Designing a minibinder against a Protofrankia transcriptional regulator

The target is the HTH-type transcriptional regulator MT1864/Rv1816-like C-terminal domain-containing protein from Protofrankia.

Target sequence: MAPVVVRDSAVSMMVVGTSRELGVSSGAPYHHFTDRAALFAAIVVDGHDLLFTRLDAARAGGSDAVAALRDLLVAYAGFAADHSAHMRVMLRPELAEPAAHPEVTAAGARPIELLRSTVLAAQDEGAVPPGDPEPVLQMFWSLAVGYVTLWLDGPVEARCTTLGTTPDEMSRRVASTVEELLRRPRA

Starting binder sequence: MSRLEREKREERRKAYAKLIQKFNEVADKLLEIVDSGDDGGIDELIEKLEEILDELAEVREEAEEEKR

Computed backbone of the complex, before any changes:
Amino acid sequence: MAPVVVRDSAVSMMVVGTSRELGVSSGAPYHHFTDRAALFAAIVVDGHDLLFTRLDAARAGGSDAVAALRDLLVAYAGFAADHSAHMRVMLRPELAEPAAHPEVTAAGARPIELLRSTVLAAQDEGAVPPGDPEPVLQMFWSLAVGYVTLWLDGPVEARCTTLGTTPDEMSRRVASTVEELLRRPRA
Amino acid sequence: MSRLEREKREERRKAYAKLIQKFNEVADKLLEIVDSGDDGGIDELIEKLEEILDELAEVREEAEEEKR
């Protein structure tokens, strides 16, 4: 299903980002939520905006598309560790009742499009096979979500403790392994 | 950039991190209430999160204004 583009002031719902530009004359807008679904929707939108900003910075720092993909994985994991409650709510979109809050779907599309554009760049550079980018996109998305889900739920931390490392250090090693696999010559 | 400007940036970064930590703690309690099905005290948690989100918005906007 294609994401719904949400219009201006309603998207703010008194949420961060462009609310400053919507006529702020004396400070930040107050947040008031009529029910928990509205609060969860605001958290999801805020989380996706924060995630996008962090991913965009990480992508811009990469020397090529493969390095950018590596750095996106590291940045995603770092975001989840720093904003764990945002991530937990973002991974449960039903809490926000997205049929009533289309801005949730729209906000979620931004990080996905950033990843998609990076996969396309990797294809242009010859590191990822040409063709439909969507399976590669799904692979990266699933890897990132799977890692952070297991991290936040405990199994990754428990395993890292056994191995004498940390989830943060291991996330970088996972990302480096993905980079190594992508840079291997294809037969 | 002056030493005073660098110190103000560092203090805002620390304040932001503390607000995020507080947000995480309160939001996790809200998720526990949702998962348990017992919504006693949920309104107080919502109000607390509203306040934290307002504070986060203020810190973010102050940082943006100083860049201009």
């Amino acid at each position: 299903m294609a994401p719904v583009v949400v219009r201006d002031s309603a998207v703010s719902m008194m949420v961060v980002g462009t609310s400053r530009e919507l006529g702020v004359s004396s400070g930040a807008p107050y947040h008031h939520f009529t029910d928990r679904a509205a609060l969860f929707a605001a958290i999801v939108v805020d989380g996706h905006d924060l995630l996008f900003t962090r991913l965009d910075a990480a992508r811009a720092g990469g020397s090529d598309a493969v390095a950018a993909l590596r750095d996106l994985l590291v940045a995603y994991a770092g975001f989840a560790a720093d904003h764990s409650a945002h991530m937990r709510v973002m991974l449960r979109p039903e809490l926000a009742e997205p049929a009533a809050h289309p801005e949730v779907t729209a906000a979620g599309a931004r990080p996905i499009e950033l990843l998609r554009s990076t996969v396309l760049a990797a294809q242009d550079e010859g590191a990822v096979p040409p063709g439909d980018p969507e399976p590669v996109l799904q692979m990266f998305w699933s890897l990132a979500v799977g890692y952070v889900t297991l991290w936040l739920d405990g199994p990754v931390e428990a395993r890292c403790t056994t191995l004498g490392t940390t989830p943060d250090e291991m996330s970088r090693r996972v990302a480096s392994t993905v980079e190594e696999l992508l840079r291997r010559p294809r037969a | 950039m002056s030493r005073l400007e660098r110190e103000k940036r560092e203090e805002r970064r620390k304040a932001y991190a503390k607000l995020i930590q507080k947000f995480n703690e309160v939001a996790d309690k809200l998720l526990e209430i949702v998962d348990s099905g017992d919504d006693g005290g949920i309104d107080e948690l919502i109000e607390k999160l509203e306040e934290i989100l307002d504070e986060l918005a203020e810190v973010r906007e102050e940082a943006e204004e100083e860049k201009r």

All structures and outcomes described here are predicted computationally, not measured by experiment.

1. Problem: Binder Glu50, in helix 2, rests against target His31, His32 and Phe33, hydrogen-bonding to His32 and the Phe33 backbone. What does Glu50→Asp do? Solution: It ranks lower, so the starting design remains the running best. No reliable bound structure emerges. Aspartate keeps the charge but may be too short for the same hydrogen bonds.

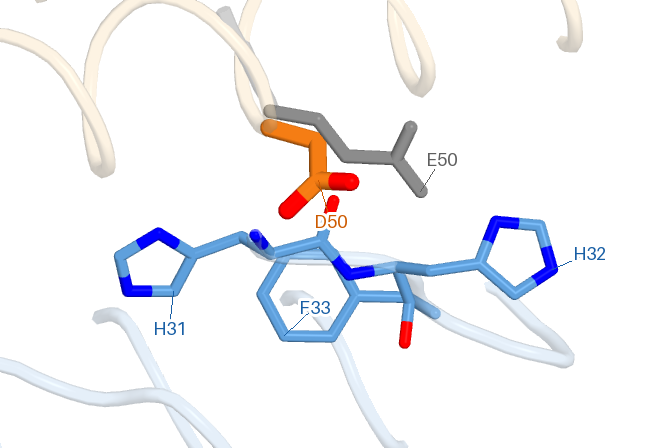
Glu50→Asp, with the old side chain in gray, the new one in orange, and target His31, His32 and Phe33 in blue. Here and below, any dashes link polar atoms that lie close in one sampled model; only those that persist from model to model count as bonds in the text.

2. Problem: Binder Phe23 sits against target Ile43, Ala85 and His86, and binder Leu30 against target Phe40. Binder Asp54 touches target Tyr30 and hydrogen-bonds to His31. How does Phe23→Leu + Leu30→Met + Asp54→Tyr fare? Solution: Computed binding drops sharply, and the changes are discarded. The binder cannot be placed with confidence. Losing the aromatic packing of Phe23 is one possible cause, but the three effects cannot be separated.

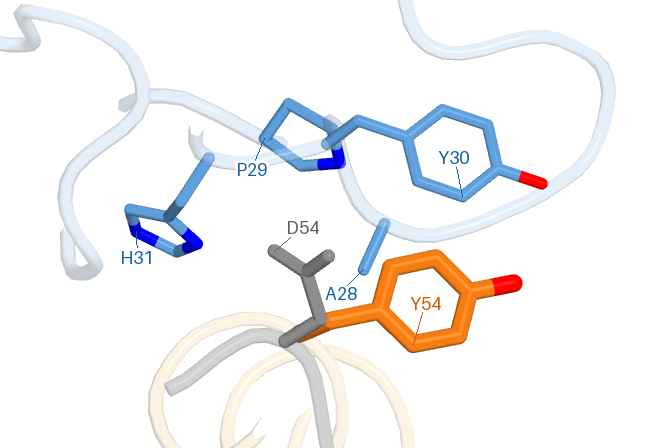
Asp54→Tyr, shown with target Ala28, Pro29, Tyr30 and His31.

3. Problem: Binder Glu50 still hydrogen-bonds to target His32 and Phe33. What follows from Glu50→Ser? Solution: The calculation favors it, making this design the running best. Ser50 only grazes target Leu39 and the binder shifts, parting its Leu53 from target Phe33 and its Asp54 from target His31. The contacts alone do not explain the gain. Since aspartate ranks lower here, a small, uncharged residue may let the helix settle more comfortably.

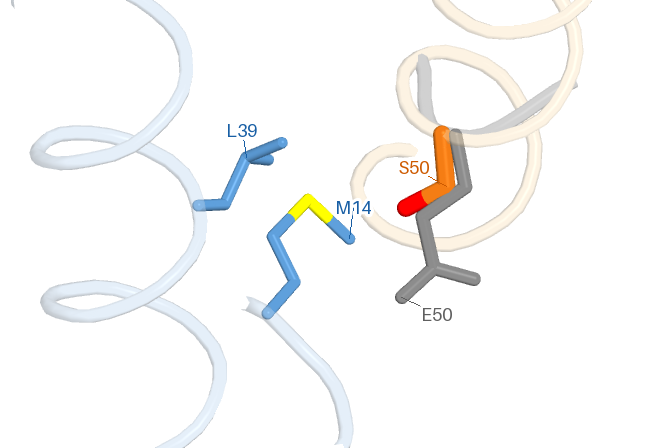
Glu50→Ser, shown with target Met14 and Leu39.

4. Problem: In helix 1, binder Tyr16 brushes target Leu50 and His83, while binder Asp28 forms a salt bridge with target Arg88. What is expected of Tyr16→Val + Asp28→Glu? Solution: The pair is expected to hurt badly and is not kept. The bound arrangement becomes uncertain. A longer acid might misalign the salt bridge, or valine, a poor helix former, might weaken the helix.

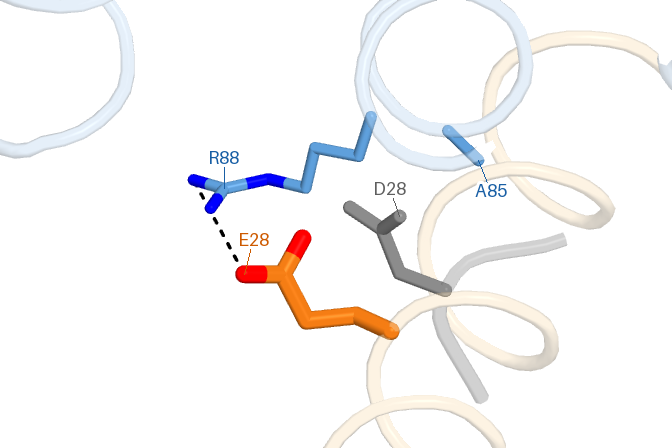
Asp28→Glu, shown with target Ala85 and Arg88.

5. Problem: Binder Arg60, in helix 2, makes a salt bridge with target Asp46 and leans on target Leu50. How does Arg60→Tyr compare? Solution: It ranks far lower, leaving the running best unchanged. No dependable placement is found. Tyrosine offers a packing surface but no positive charge, which suggests that the pairing with Asp46 matters.

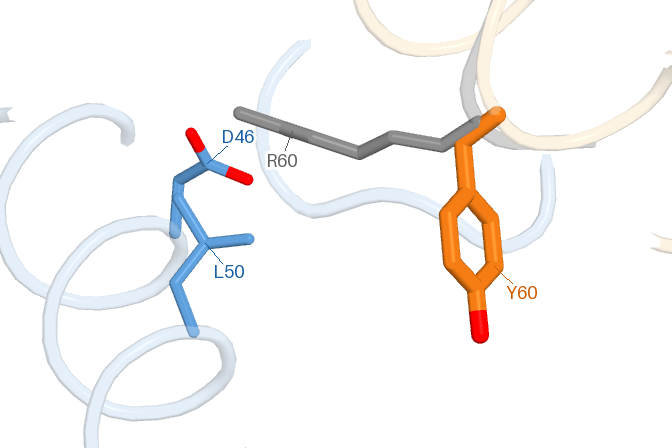
Arg60→Tyr, shown with target Asp46 and Leu50.

6. Problem: Binder Ala27, in helix 1, just reaches target Ala85. What is the effect of Ala27→Ile? Solution: It is predicted to destabilize the complex, so alanine stays. Ile27 meets target Ile43 and Ala85, but the binder moves, and its Ile20, Leu31 and Ile46 lose contact with target His83, Val89 and Arg36, respectively. The added bulk may wedge the surfaces apart.

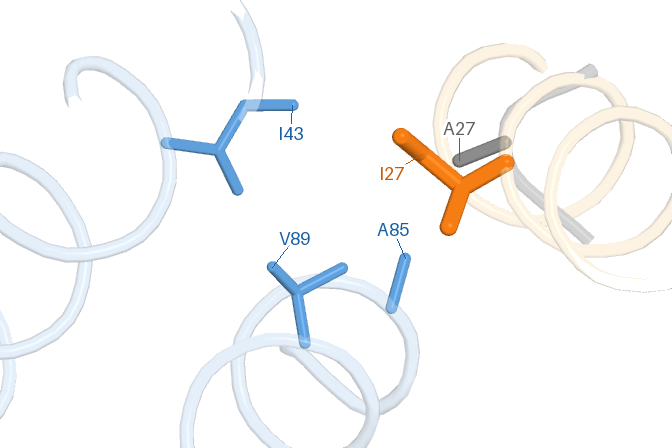
Ala27→Ile, shown with target Ile43, Ala85 and Val89.

7. Problem: Binder Asp35 and Arg60 form salt bridges with target Arg92 and Asp46, respectively, while binder Asp54 now has no lasting partner. What does Asp35→Trp + Asp54→Met + Arg60→Leu do? Solution: The design is strongly disfavored and set aside. Its contacts cannot be assigned reliably. Trading two salt bridges for hydrophobic side chains is a plausible cause, though no single change is isolated.

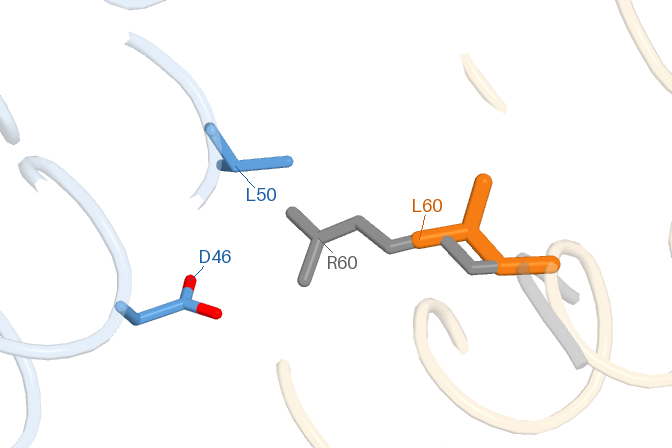
Arg60→Leu, shown with target Asp46 and Leu50.

8. Problem: Binder Gln21, in helix 1, has no consistent contact with the target. Where does Gln21→Arg rank? Solution: It ranks about level with the running best and is not adopted. The binder shifts, but arginine finds no lasting partner either, probably because this position lies outside the interface.

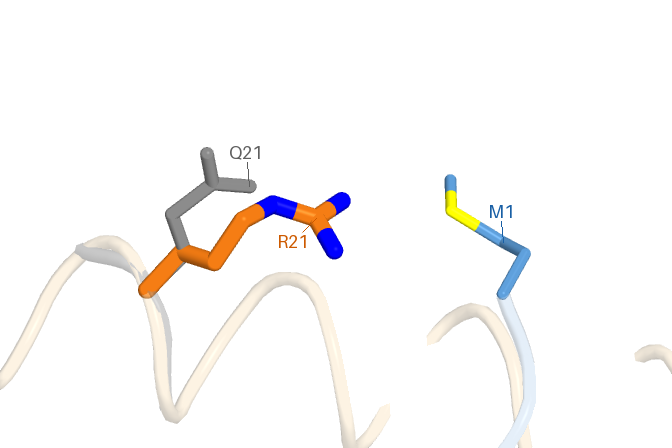
Gln21→Arg, shown with target Met1.

9. Problem: Binder Val34, in helix 1, lies against target Arg36 and Phe40, while Glu61 and Glu65 in helix 2 have no regular partners. How does Val34→Ile + Glu61→Ala + Glu65→Arg fare? Solution: Computed binding goes up, and all three changes are carried forward. Ile34 keeps the same neighbors, and positions 61 and 65 stay unengaged. Binder Leu49 gains target Ile43 and binder Leu53 gains target Ala42, while binder Leu31 loses target Arg88 and Val89. Fuller packing by isoleucine or the reduced negative charge could be responsible.

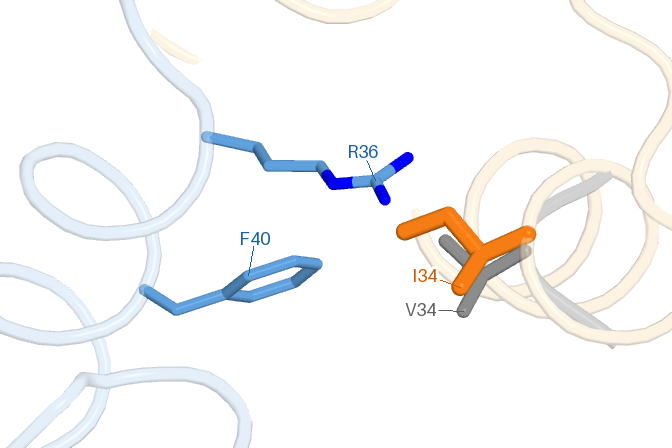
Val34→Ile, shown with target Arg36 and Phe40.

10. Problem: In helix 2, binder Ile46 contacts target Arg36 and Leu39, and binder Leu49 contacts target Leu39 and Ile43. What comes of Ile46→Met + Leu49→Asn? Solution: The calculation disfavors the pair, and neither is kept. Met46 additionally reaches target Asp35, and a shift returns binder Leu31 to target Arg88 and Val89, but Asn49 only skims Leu39 and Ile43. A polar amide probably suits this hydrophobic patch poorly, although methionine may share the blame.

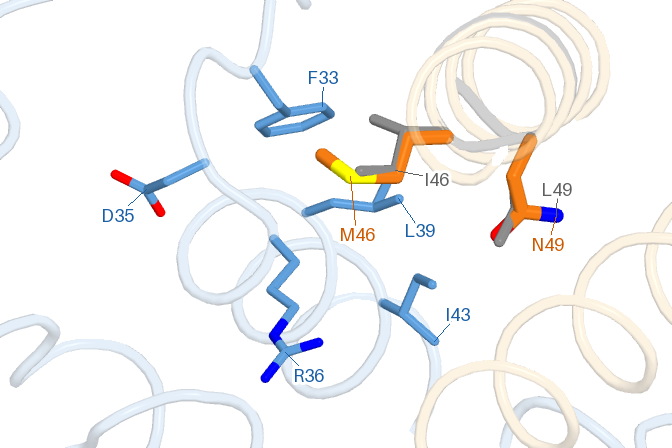
Ile46→Met + Leu49→Asn, shown with target Phe33, Asp35, Arg36, Leu39 and Ile43.

11. Problem: Binder Ala27 still lightly touches target Ala85. What does Ala27→Ile do in the present running best? Solution: Computed binding goes down, and alanine is retained. Ile27 presses on Ala85 and binder Leu31 regains target Arg88, but the shift pulls binder Leu49 and Leu53 off target Ile43 and Ala42. A loss in both backgrounds suggests there is little room here.

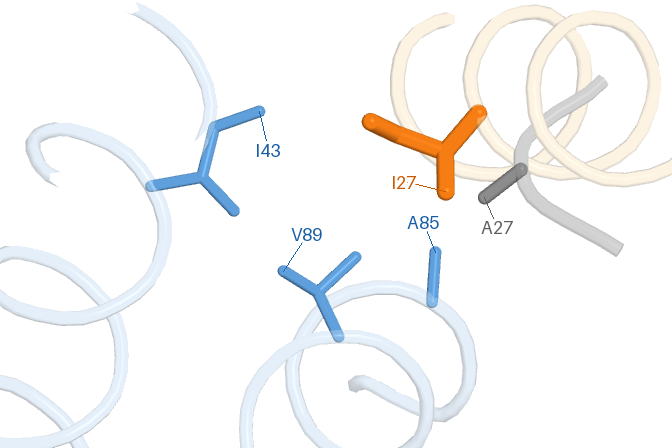
Ala27→Ile, shown with target Ile43, Ala85 and Val89.

12. Problem: Binder Asp35, in helix 1, pairs with target Arg92, while Glu51 in helix 2 has no stable contact. What is predicted for Asp35→Trp + Glu51→His? Solution: The changes are predicted to destabilize the complex greatly and are dropped. No trustworthy binding geometry results. Both designs containing Trp35 rank far lower, pointing to the lost salt bridge or the bulky ring, though neither tests that change alone.

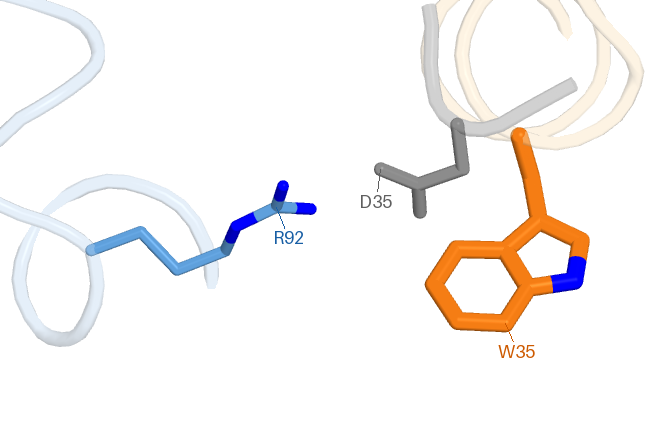
Asp35→Trp, shown with target Arg92.

13. Problem: Binder Ile20, in helix 1, rests on His83 in a target loop. How does Ile20→Leu compare? Solution: It ranks higher and becomes the running best. Leu20 keeps the His83 contact, and the binder repositions so that its Leu53 also meets target Ile43. Leucine branches farther from the backbone, which may suit both the helix and the fit against histidine.

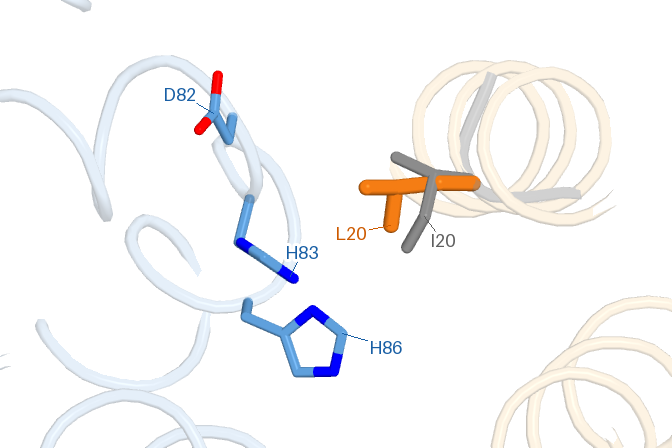
Ile20→Leu, shown with target Asp82, His83 and His86.

14. Problem: Binder Asp54, in helix 2, has no persistent hold on the target. What does Asp54→Phe do? Solution: Computed binding is essentially unchanged, and aspartate stays. The binder shifts and the ring brushes target Val15 and Tyr30, presumably burying too little surface to matter.

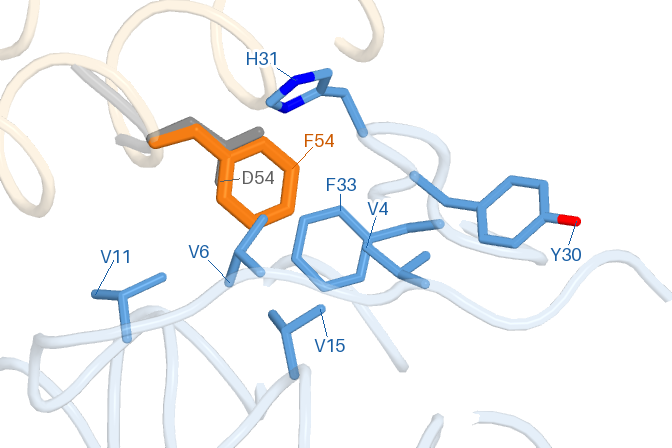
Asp54→Phe, shown with target residues including Val15, Tyr30, His31 and Phe33.

15. Problem: Binder Glu58, in helix 2, currently lacks a regular target partner. What is the effect of Glu58→Ser? Solution: The calculation shows no clear preference, so the running best stands. Serine is equally unengaged, suggesting that this side chain contributes little to the interface.

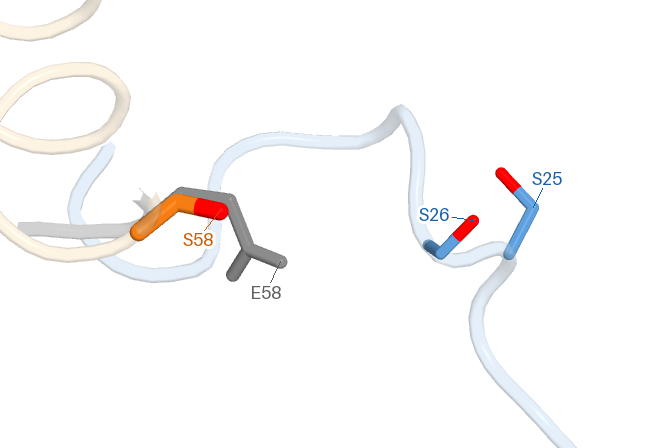
Glu58→Ser, shown with target Ser25 and Ser26.

16. Problem: Binder Leu20 touches target His83, and binder Leu53 now lies among target Phe33, Ala42, Ile43 and Asp46. How does Leu20→Thr + Leu53→Phe fare? Solution: The pair is expected to hurt, and both leucines remain. Thr20 scarcely reaches target Asp82 and His83, Phe53 keeps the old partners except Phe33, and a shift separates binder Ile46 from target Leu39. Threonine may be too small and polar, phenylalanine too large, or both.

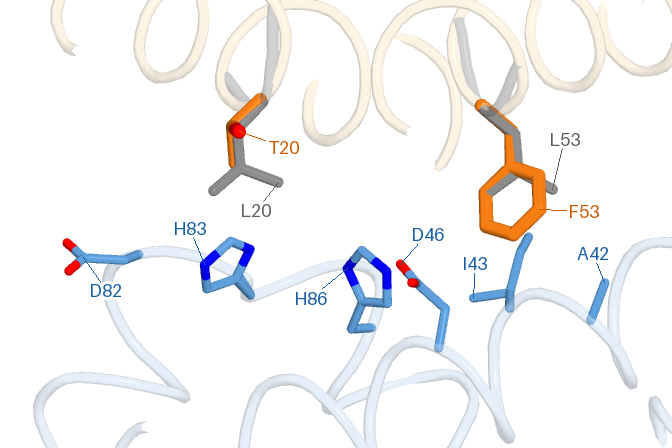
Leu20→Thr + Leu53→Phe, shown with target Ala42, Ile43, Asp46, Asp82, His83 and His86.

17. Problem: Binder Asn24, in helix 1, touches target Ala85 and hydrogen-bonds to its backbone, while Asp39 in the binder's loop has no fixed partner. What follows from Asn24→Gln + Asp39→Glu? Solution: Together they are predicted to stabilize the complex, and both are kept. The binder shifts, and Gln24 bonds to the backbone of target Ser84 while still touching Ala85. Glu39 gains a salt bridge with target Arg36. An extra methylene group in each probably supplies the reach, but neither change can be credited alone.

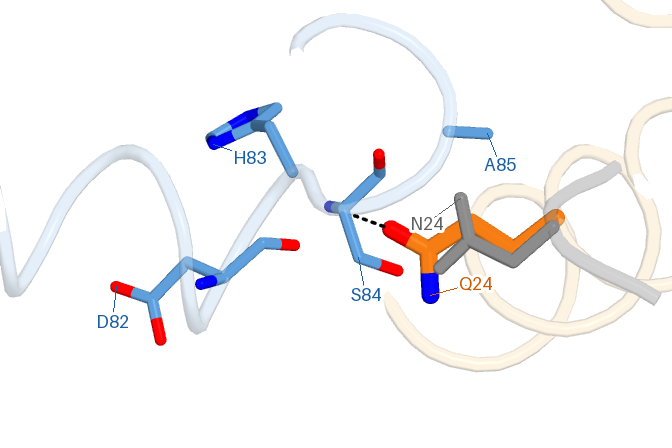
Asn24→Gln, shown with target Asp82, His83, Ser84 and Ala85.

Design 17 is the best overall and ranks far above the start, with a confidently predicted interface. It carries Ile20→Leu + Asn24→Gln + Val34→Ile + Asp39→Glu + Glu50→Ser + Glu61→Ala + Glu65→Arg.

Final binder sequence: MSRLEREKREERRKAYAKLLQKFQEVADKLLEIIDSGDEGGIDELIEKLSEILDELAEVRAEAEREKR

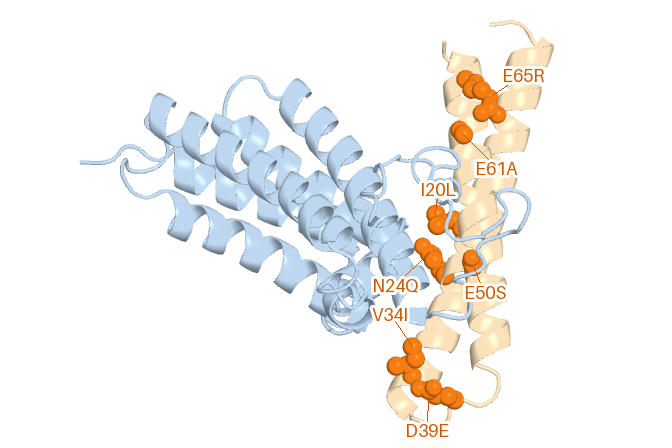
The whole final complex, with the target in pale blue, the binder in pale orange and side chains that differ from the start as orange spheres.

Against this target, the predictions favor a hydrophobic face spread over two helices. On binder helix 1, Leu20 meets target His83, the aromatic Phe23 covers target Ile43, Ala85 and His86, and the aliphatic Leu30, Leu31 and Ile34 gather around target Phe40. On helix 2, the aliphatic Ile46, Leu49 and Leu53 cover the target surface around Phe33, Leu39, Ala42 and Ile43, with a small, neutral serine preferred over either acid at binder position 50.

Around that face, the favored design matches the target's charges. Binder Asp28, Asp35 and Glu39 pair with target Arg88, Arg92 and Arg36, respectively, and binder Arg60 pairs with target Asp46. The amide of binder Gln24 adds a hydrogen bond to the target backbone. Binder positions 21, 54 and 58 appear indifferent to the single changes tried.

The clearest things to avoid in the binder are isoleucine's bulk at position 27, aspartate at 50 and tyrosine in place of Arg60. With less certainty, because the changes come in groups, the predictions also disfavor tryptophan at 35, polar residues at 20 and 49, an aromatic ring at 53, and the replacements tried for Tyr16, Phe23, Asp28 and Leu30.